The starting design was an 89-residue minibinder that lay with its second and third helices against a mostly helical target, an Enterococcus protein containing a helix-turn-helix conjugative transposon-like domain. Nothing here was made or tested in a lab, so all structures and binding effects are predictions.

Target sequence: MKNNVMNLPISTIELAISGDKDSIDMIIRQYSMLINTYSTRKVSGTNSYQLDSYMKESIEVELIEAILRFKIRR

Starting binder: MTKKEKKRVIKVAKRKLRKAYKELKKKNDLSKEQKEKIKNAAILAIIFLLDLASQVKKNKPDVDIEDIEEAVSSFIDSFIKLFKKIVKQ

Predicted complex (target, then binder):
Amino acid sequence: MKNNVMNLPISTIELAISGDKDSIDMIIRQYSMLINTYSTRKVSGTNSYQLDSYMKESIEVELIEAILRFKIRR
Amino acid sequence: MTKKEKKRVIKVAKRKLRKAYKELKKKNDLSKEQKEKIKNAAILAIIFLLDLASQVKKNKPDVDIEDIEEAVSSFIDSFIKLFKKIVKQ
Repeated sequence: MKNNVMNLPISTIELAISGDKDSIDMIIRQYSMLINTYSTRKVSGTNSYQLDSYMKESIEVELIEAILRFKIRR
Repeated sequence: MTKKEKKRVIKVAKRKLRKAYKELKKKNDLSKEQKEKIKNAAILAIIFLLDLASQVKKNKPDVDIEDIEEAVSSFIDSFIKLFKKIVKQ
């Protein structure tokens, strides 16, 4: 099963940039595994990971703002 | 996007992120953990940015690369806020 986070539909992207909440949620969910990867710490001496929820929420807040700021003129 | 266009987008993003990091490092004595979190935030920003820019260019191939670079700059400003949050920790 192929998880292709790099293939967002353009309509979803354009709606998210214009502020559509459902489209923004879709993008966040599409990137959730990537966001989680960069929001975790390896538990020392194990192959387990622990989620840093403050880091995850911070990434999501700034990602949402970043999407809204990504404006292509025409 | 072409490989050349991707390099331009990455160059704009990296330059802005490096400048922000250098300024924060000057004002703060960053821990190993804070440096790692900033590196992770920068990597994530570039990954998402390339994906977003590539999708826009793919569906609007006539979009000027300079307009994409401007949008990249605005996008990165938000991720610089993430750097500032990490430093405040």

The binder's L44, F48, L52, F75 and F79 covered a hydrophobic surface that included the target's Y31, L34, Y38, L63, A66 and F70. Salt bridges lined the edges. Each step below mutated the baseline, meaning the best design so far.

## Step 1: K58E and F79M

The binder's K58, on helix 2, had no steady target contact, while F79, on helix 3, packed against the target's L63 and A66. Together, K58E and F79M left the complex's predicted stability about unchanged, and neither was kept. E58 stayed clear of the target, and M79 held both contacts while reaching the target's E62. Methionine seemed an adequate hydrophobic substitute.

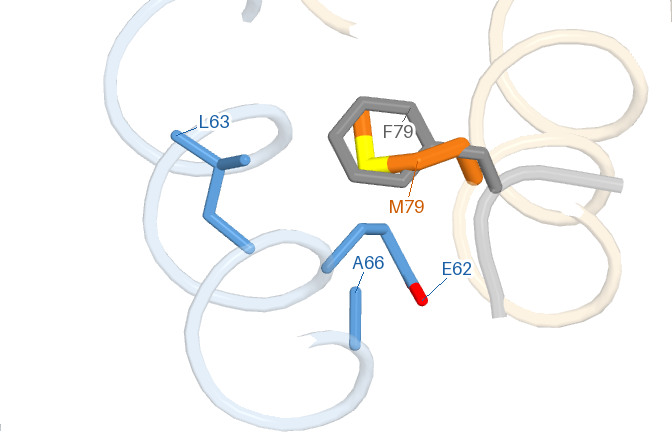
F79M beside the target's E62, L63 and A66, with the old side chain gray, the new one orange and target residues blue. In every panel, a dashed line is a polar contact in that particular model; some don't hold up in repeat predictions, and the text doesn't count them.

## Step 2: A71D

The binder's A71, on helix 3, rested against the target's F70. With A71D in place, predicted binding was far worse, and no reliable pose emerged. Pressing a carboxylate against an aromatic ring probably cost it water without supplying a partner.

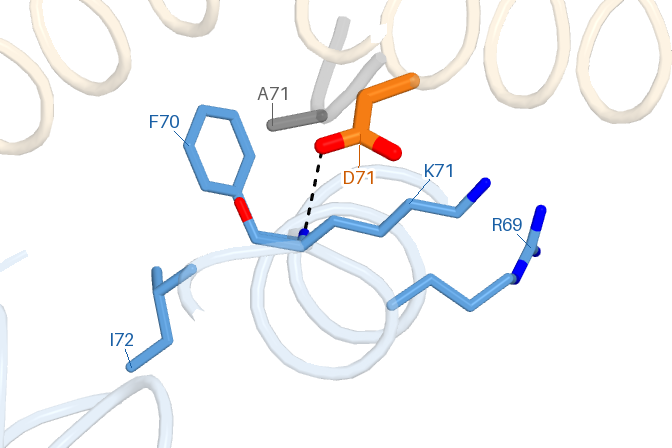
A71D with the target's R69, F70, K71 and I72.

## Step 3: I47R and D51Y

On binder helix 2, I47 touched the target's L34, and D51 touched M6 and hydrogen-bonded to Y31. Predicted affinity after I47R and D51Y fell far below the baseline's. The model could not place the binder confidently. Either a charge on a hydrophobic patch or the loss of aspartate's hydrogen bond could have been responsible.

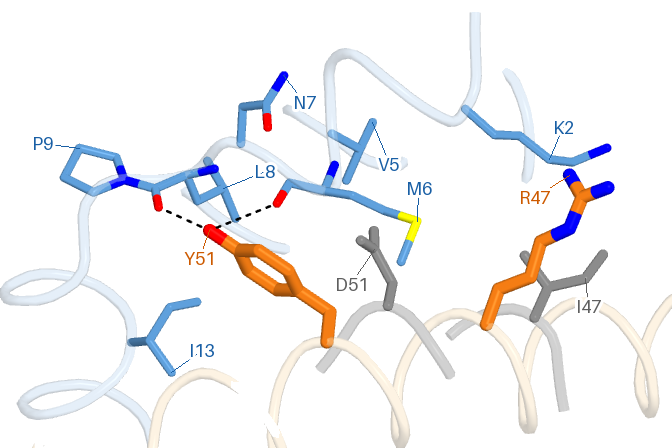
D51Y and I47R, shown with the target's K2, V5 to P9 and I13.

## Step 4: F48V

The binder's F48 sat midway along helix 2, against the target's Y31 and L63. Swapping in valine gave a stronger predicted binder, and F48V became the baseline. V48 kept those contacts and added the target's I67, which the binder's F75 now touched too. The smaller side chain may have let the helices settle more comfortably.

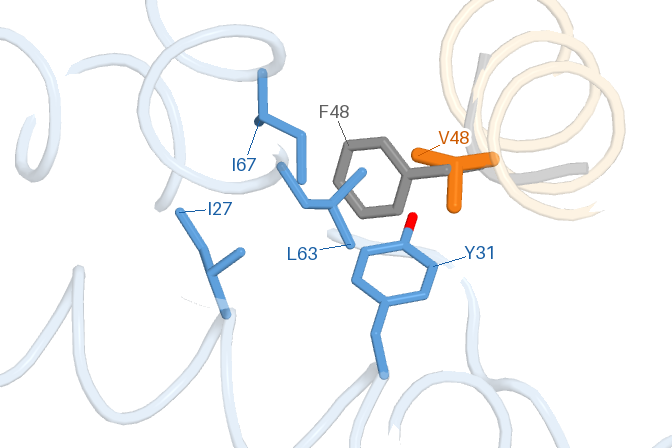
F48V among the target's I27, Y31, L63 and I67.

## Step 5: K81T

On helix 3, the binder's K81 touched the target's E62 and formed a salt bridge with E65, but also lay near the positive R69. K81T left the modelled complex about as stable as before and was not kept. T81 touched only E62. Losing an attraction and a repulsion together may have evened out.

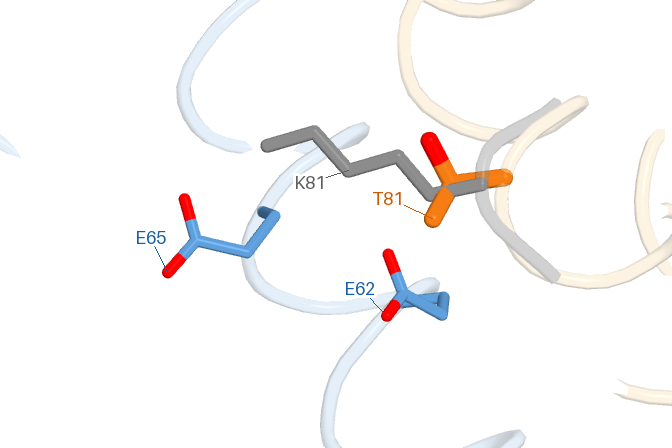
K81T beside the target's E62 and E65.

## Step 6: L52K

The binder's L52, on helix 2, packed against the target's I67 and F70. With L52K, the design was expected to bind far worse. It had no dependable pose, probably because lysine brought a charge into a hydrophobic pocket.

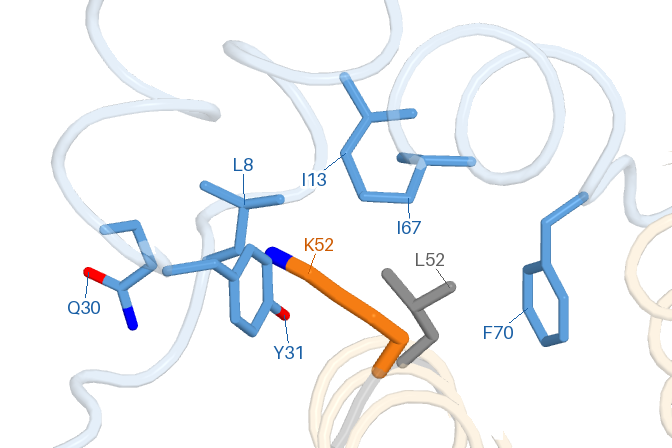
L52K laid onto the earlier design's pose, with the target's L8, I13, Q30, Y31, I67 and F70.

## Step 7: S74A

The binder's S74, on helix 3, only grazed the target's R69. Computed affinity after S74A stood roughly level with the baseline's, so serine stayed. A74 packed against R69, and the hydroxyl appeared dispensable.

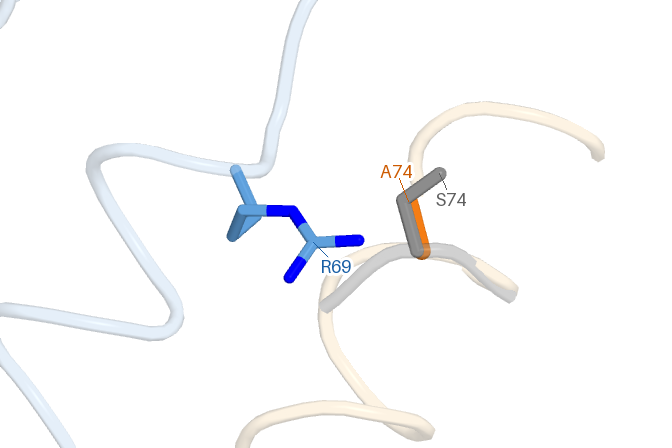
S74A next to the target's R69.

## Step 8: D51I and Q89E

The binder's D51 packed against and hydrogen-bonded to the target's Y31, while Q89, at the binder's tail, touched Y54. Swapping in D51I and Q89E produced a much weaker predicted binder with no convincing pose. Isoleucine could not make the hydrogen bond, though the new charge at the tail may also have mattered.

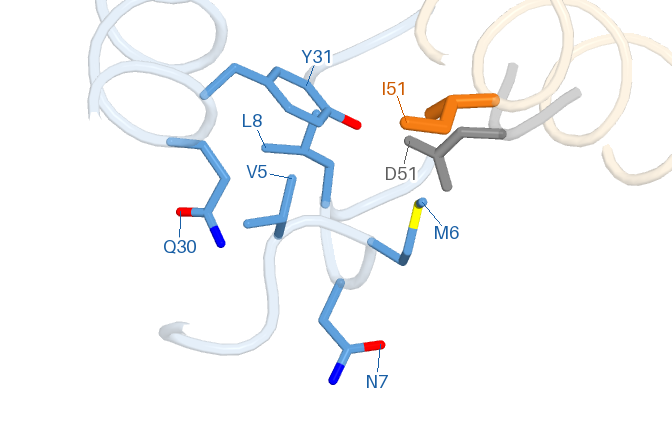
D51I with the target's V5 to L8, Q30 and Y31.

## Step 9: V56K and S74W

The binder's V56, on helix 2, touched the target's I72, and S74 brushed R69. V56K and S74W together greatly destabilized the modelled complex, leaving its arrangement uncertain. Lysine may have suited the hydrophobic contact poorly, or tryptophan may have been too bulky.

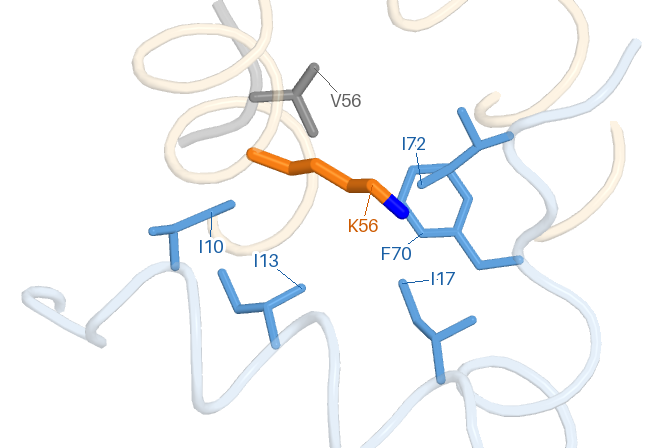
V56K among the target's I10, I13, I17, F70 and I72.

## Step 10: L44F

The binder's L44, on helix 2, lay against the target's L34, Y38 and I59. With L44F in place, predicted binding improved, and it joined F48V in the baseline. F44 kept those neighbors and reached I35 and L63, while the binder's V48 lost touch with L63. The ring probably filled this broad hydrophobic pocket more completely.

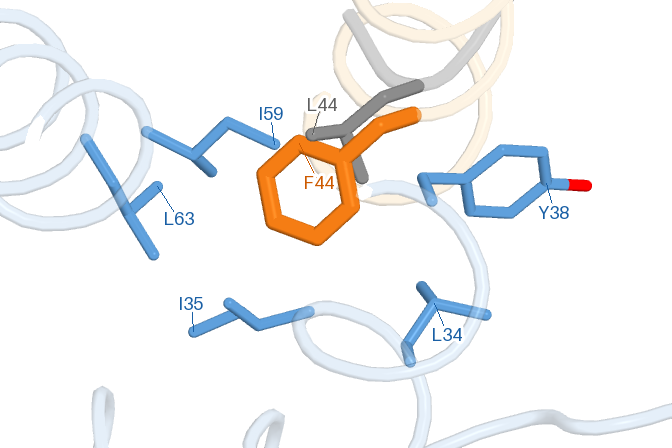
L44F among the target's L34, I35, Y38, I59 and L63.

## Step 11: D51G

The binder's D51 still packed against the target's Y31 and hydrogen-bonded to it. Predicted affinity after D51G alone stood far below the baseline's, with no trustworthy pose. Glycine can weaken a helix, but tyrosine and isoleucine had also been part of large losses here. The shared explanation may be the missing aspartate and its bond to Y31.

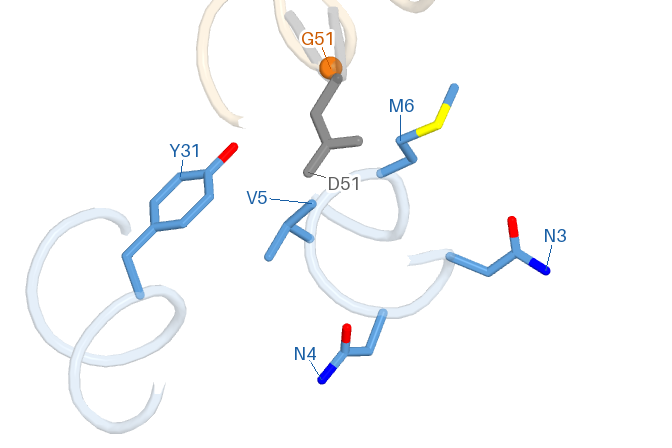
D51G with the target's N3 to M6 and Y31.

## Step 12: S54L and S74W

The binder's S54, on helix 2, made no lasting target contact, and S74 touched the target's R69. Swapping in S54L and S74W gave a weaker predicted binder. L54 stayed off the target and W74 packed against R69, while the binder's F75 lost the target's L63. These contacts did not settle which mutation hurt. Still, a pose survived with tryptophan, hinting that V56K drove the larger loss in step 9.

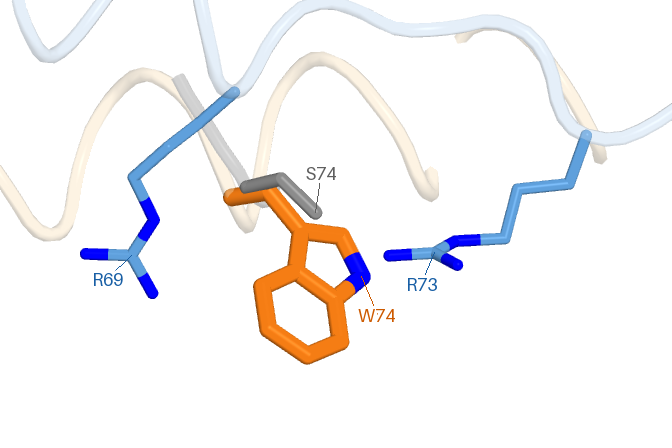
S74W beside the target's R69 and R73.

## Step 13: S74N

The binder's S74 again started against the target's R69. S74N left the complex's computed stability essentially unchanged and was not adopted. N74 also packed against R69, suggesting that this position accepted various modest side chains.

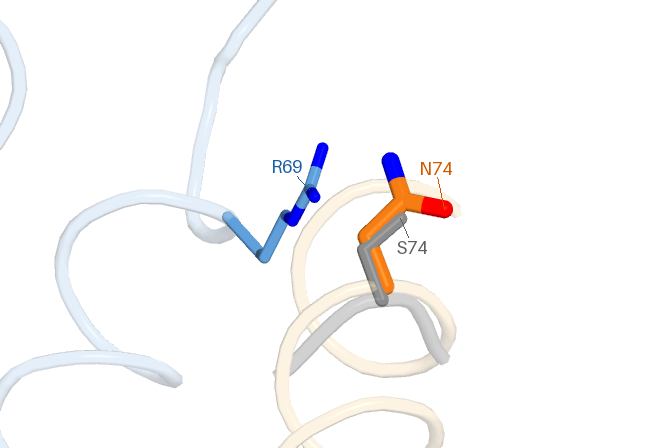
S74N next to the target's R69.

## Step 14: F79Y

The binder's F79 packed against the target's L63 and A66. With F79Y, the design was predicted to bind worse. Y79 kept A66 but lost L63. Since methionine had been tolerated, the likely problem was fitting a polar hydroxyl into a hydrophobic site.

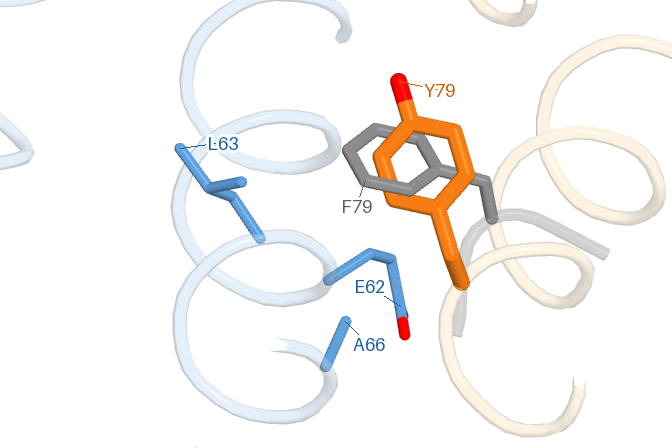
F79Y with the target's E62, L63 and A66.

## Step 15: I68K

The binder's I68, on helix 3, made only glancing contact with the target's I72. Expected affinity after I68K dropped far below the baseline's, and the pose became unreliable. So light a contact did not explain this, although isoleucine may have been supporting the binder's own fold.

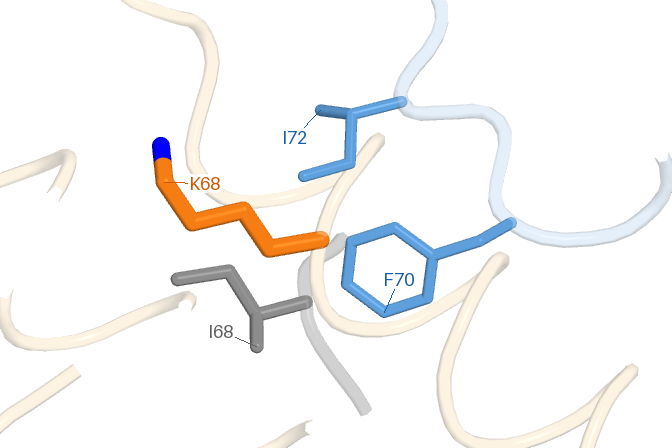
I68K laid onto the earlier design's pose, near the target's F70 and I72.

## Step 16: V72A and S78A

On helix 3, the binder's V72 skimmed the target's F70. Its S78 packed against E65 and A66 and hydrogen-bonded to E62 and the backbone of A66. Swapping in V72A and S78A yielded a stronger predicted binder, and both were kept.

A72 still skimmed F70, and A78 kept the packing without the hydrogen bonds. The binder's S74 gained a hydrogen bond to the target's R69 backbone, and its L49 regained contact with F70. Alanine's helix preference and small size may have helped, but neither mutation was tested alone.

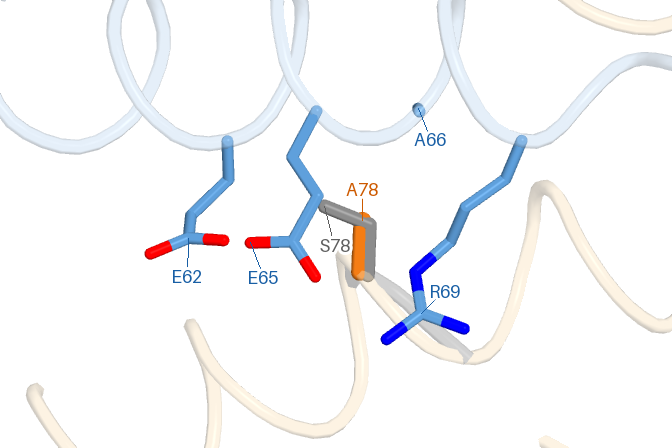
S78A among the target's E62, E65, A66 and R69.

## What this target wants

The best design carried L44F, F48V, V72A and S78A. It was predicted to bind far better than the start, with a confidently modelled interface.

Final binder: MTKKEKKRVIKVAKRKLRKAYKELKKKNDLSKEQKEKIKNAAIFAIIVLLDLASQVKKNKPDVDIEDIEEAASSFIDAFIKLFKKIVKQ

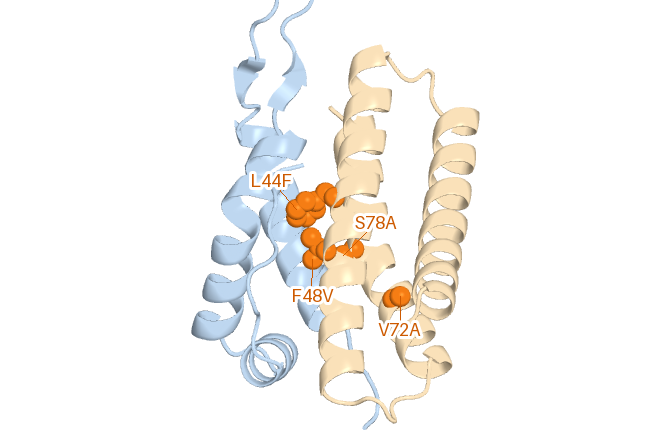
The final complex, with the target pale blue, the binder pale orange and side chains that differ from the start as orange spheres.

The predictions favor a hydrophobic center with carefully matched sizes. On binder helix 2, that means phenylalanine at 44 for the target's L34, I35, Y38, I59 and L63, the smaller valine at 48 beside Y31, and leucine at 52 against F70. Aspartate at 51, bonded to the target's Y31, is the polar contact to preserve.

On helix 3, they favor alanine at 71 against the target's F70, a nonpolar side chain at 79 against L63 and A66, and alanines at 72 and 78 as a pair. At the rim, position 74 accepts serine, alanine or asparagine, and 81 can give up its salt bridge.

The predictions argue against charges at binder positions 52, 68 and 71, and probably 56, as well as against tyrosine at 79 or replacing D51.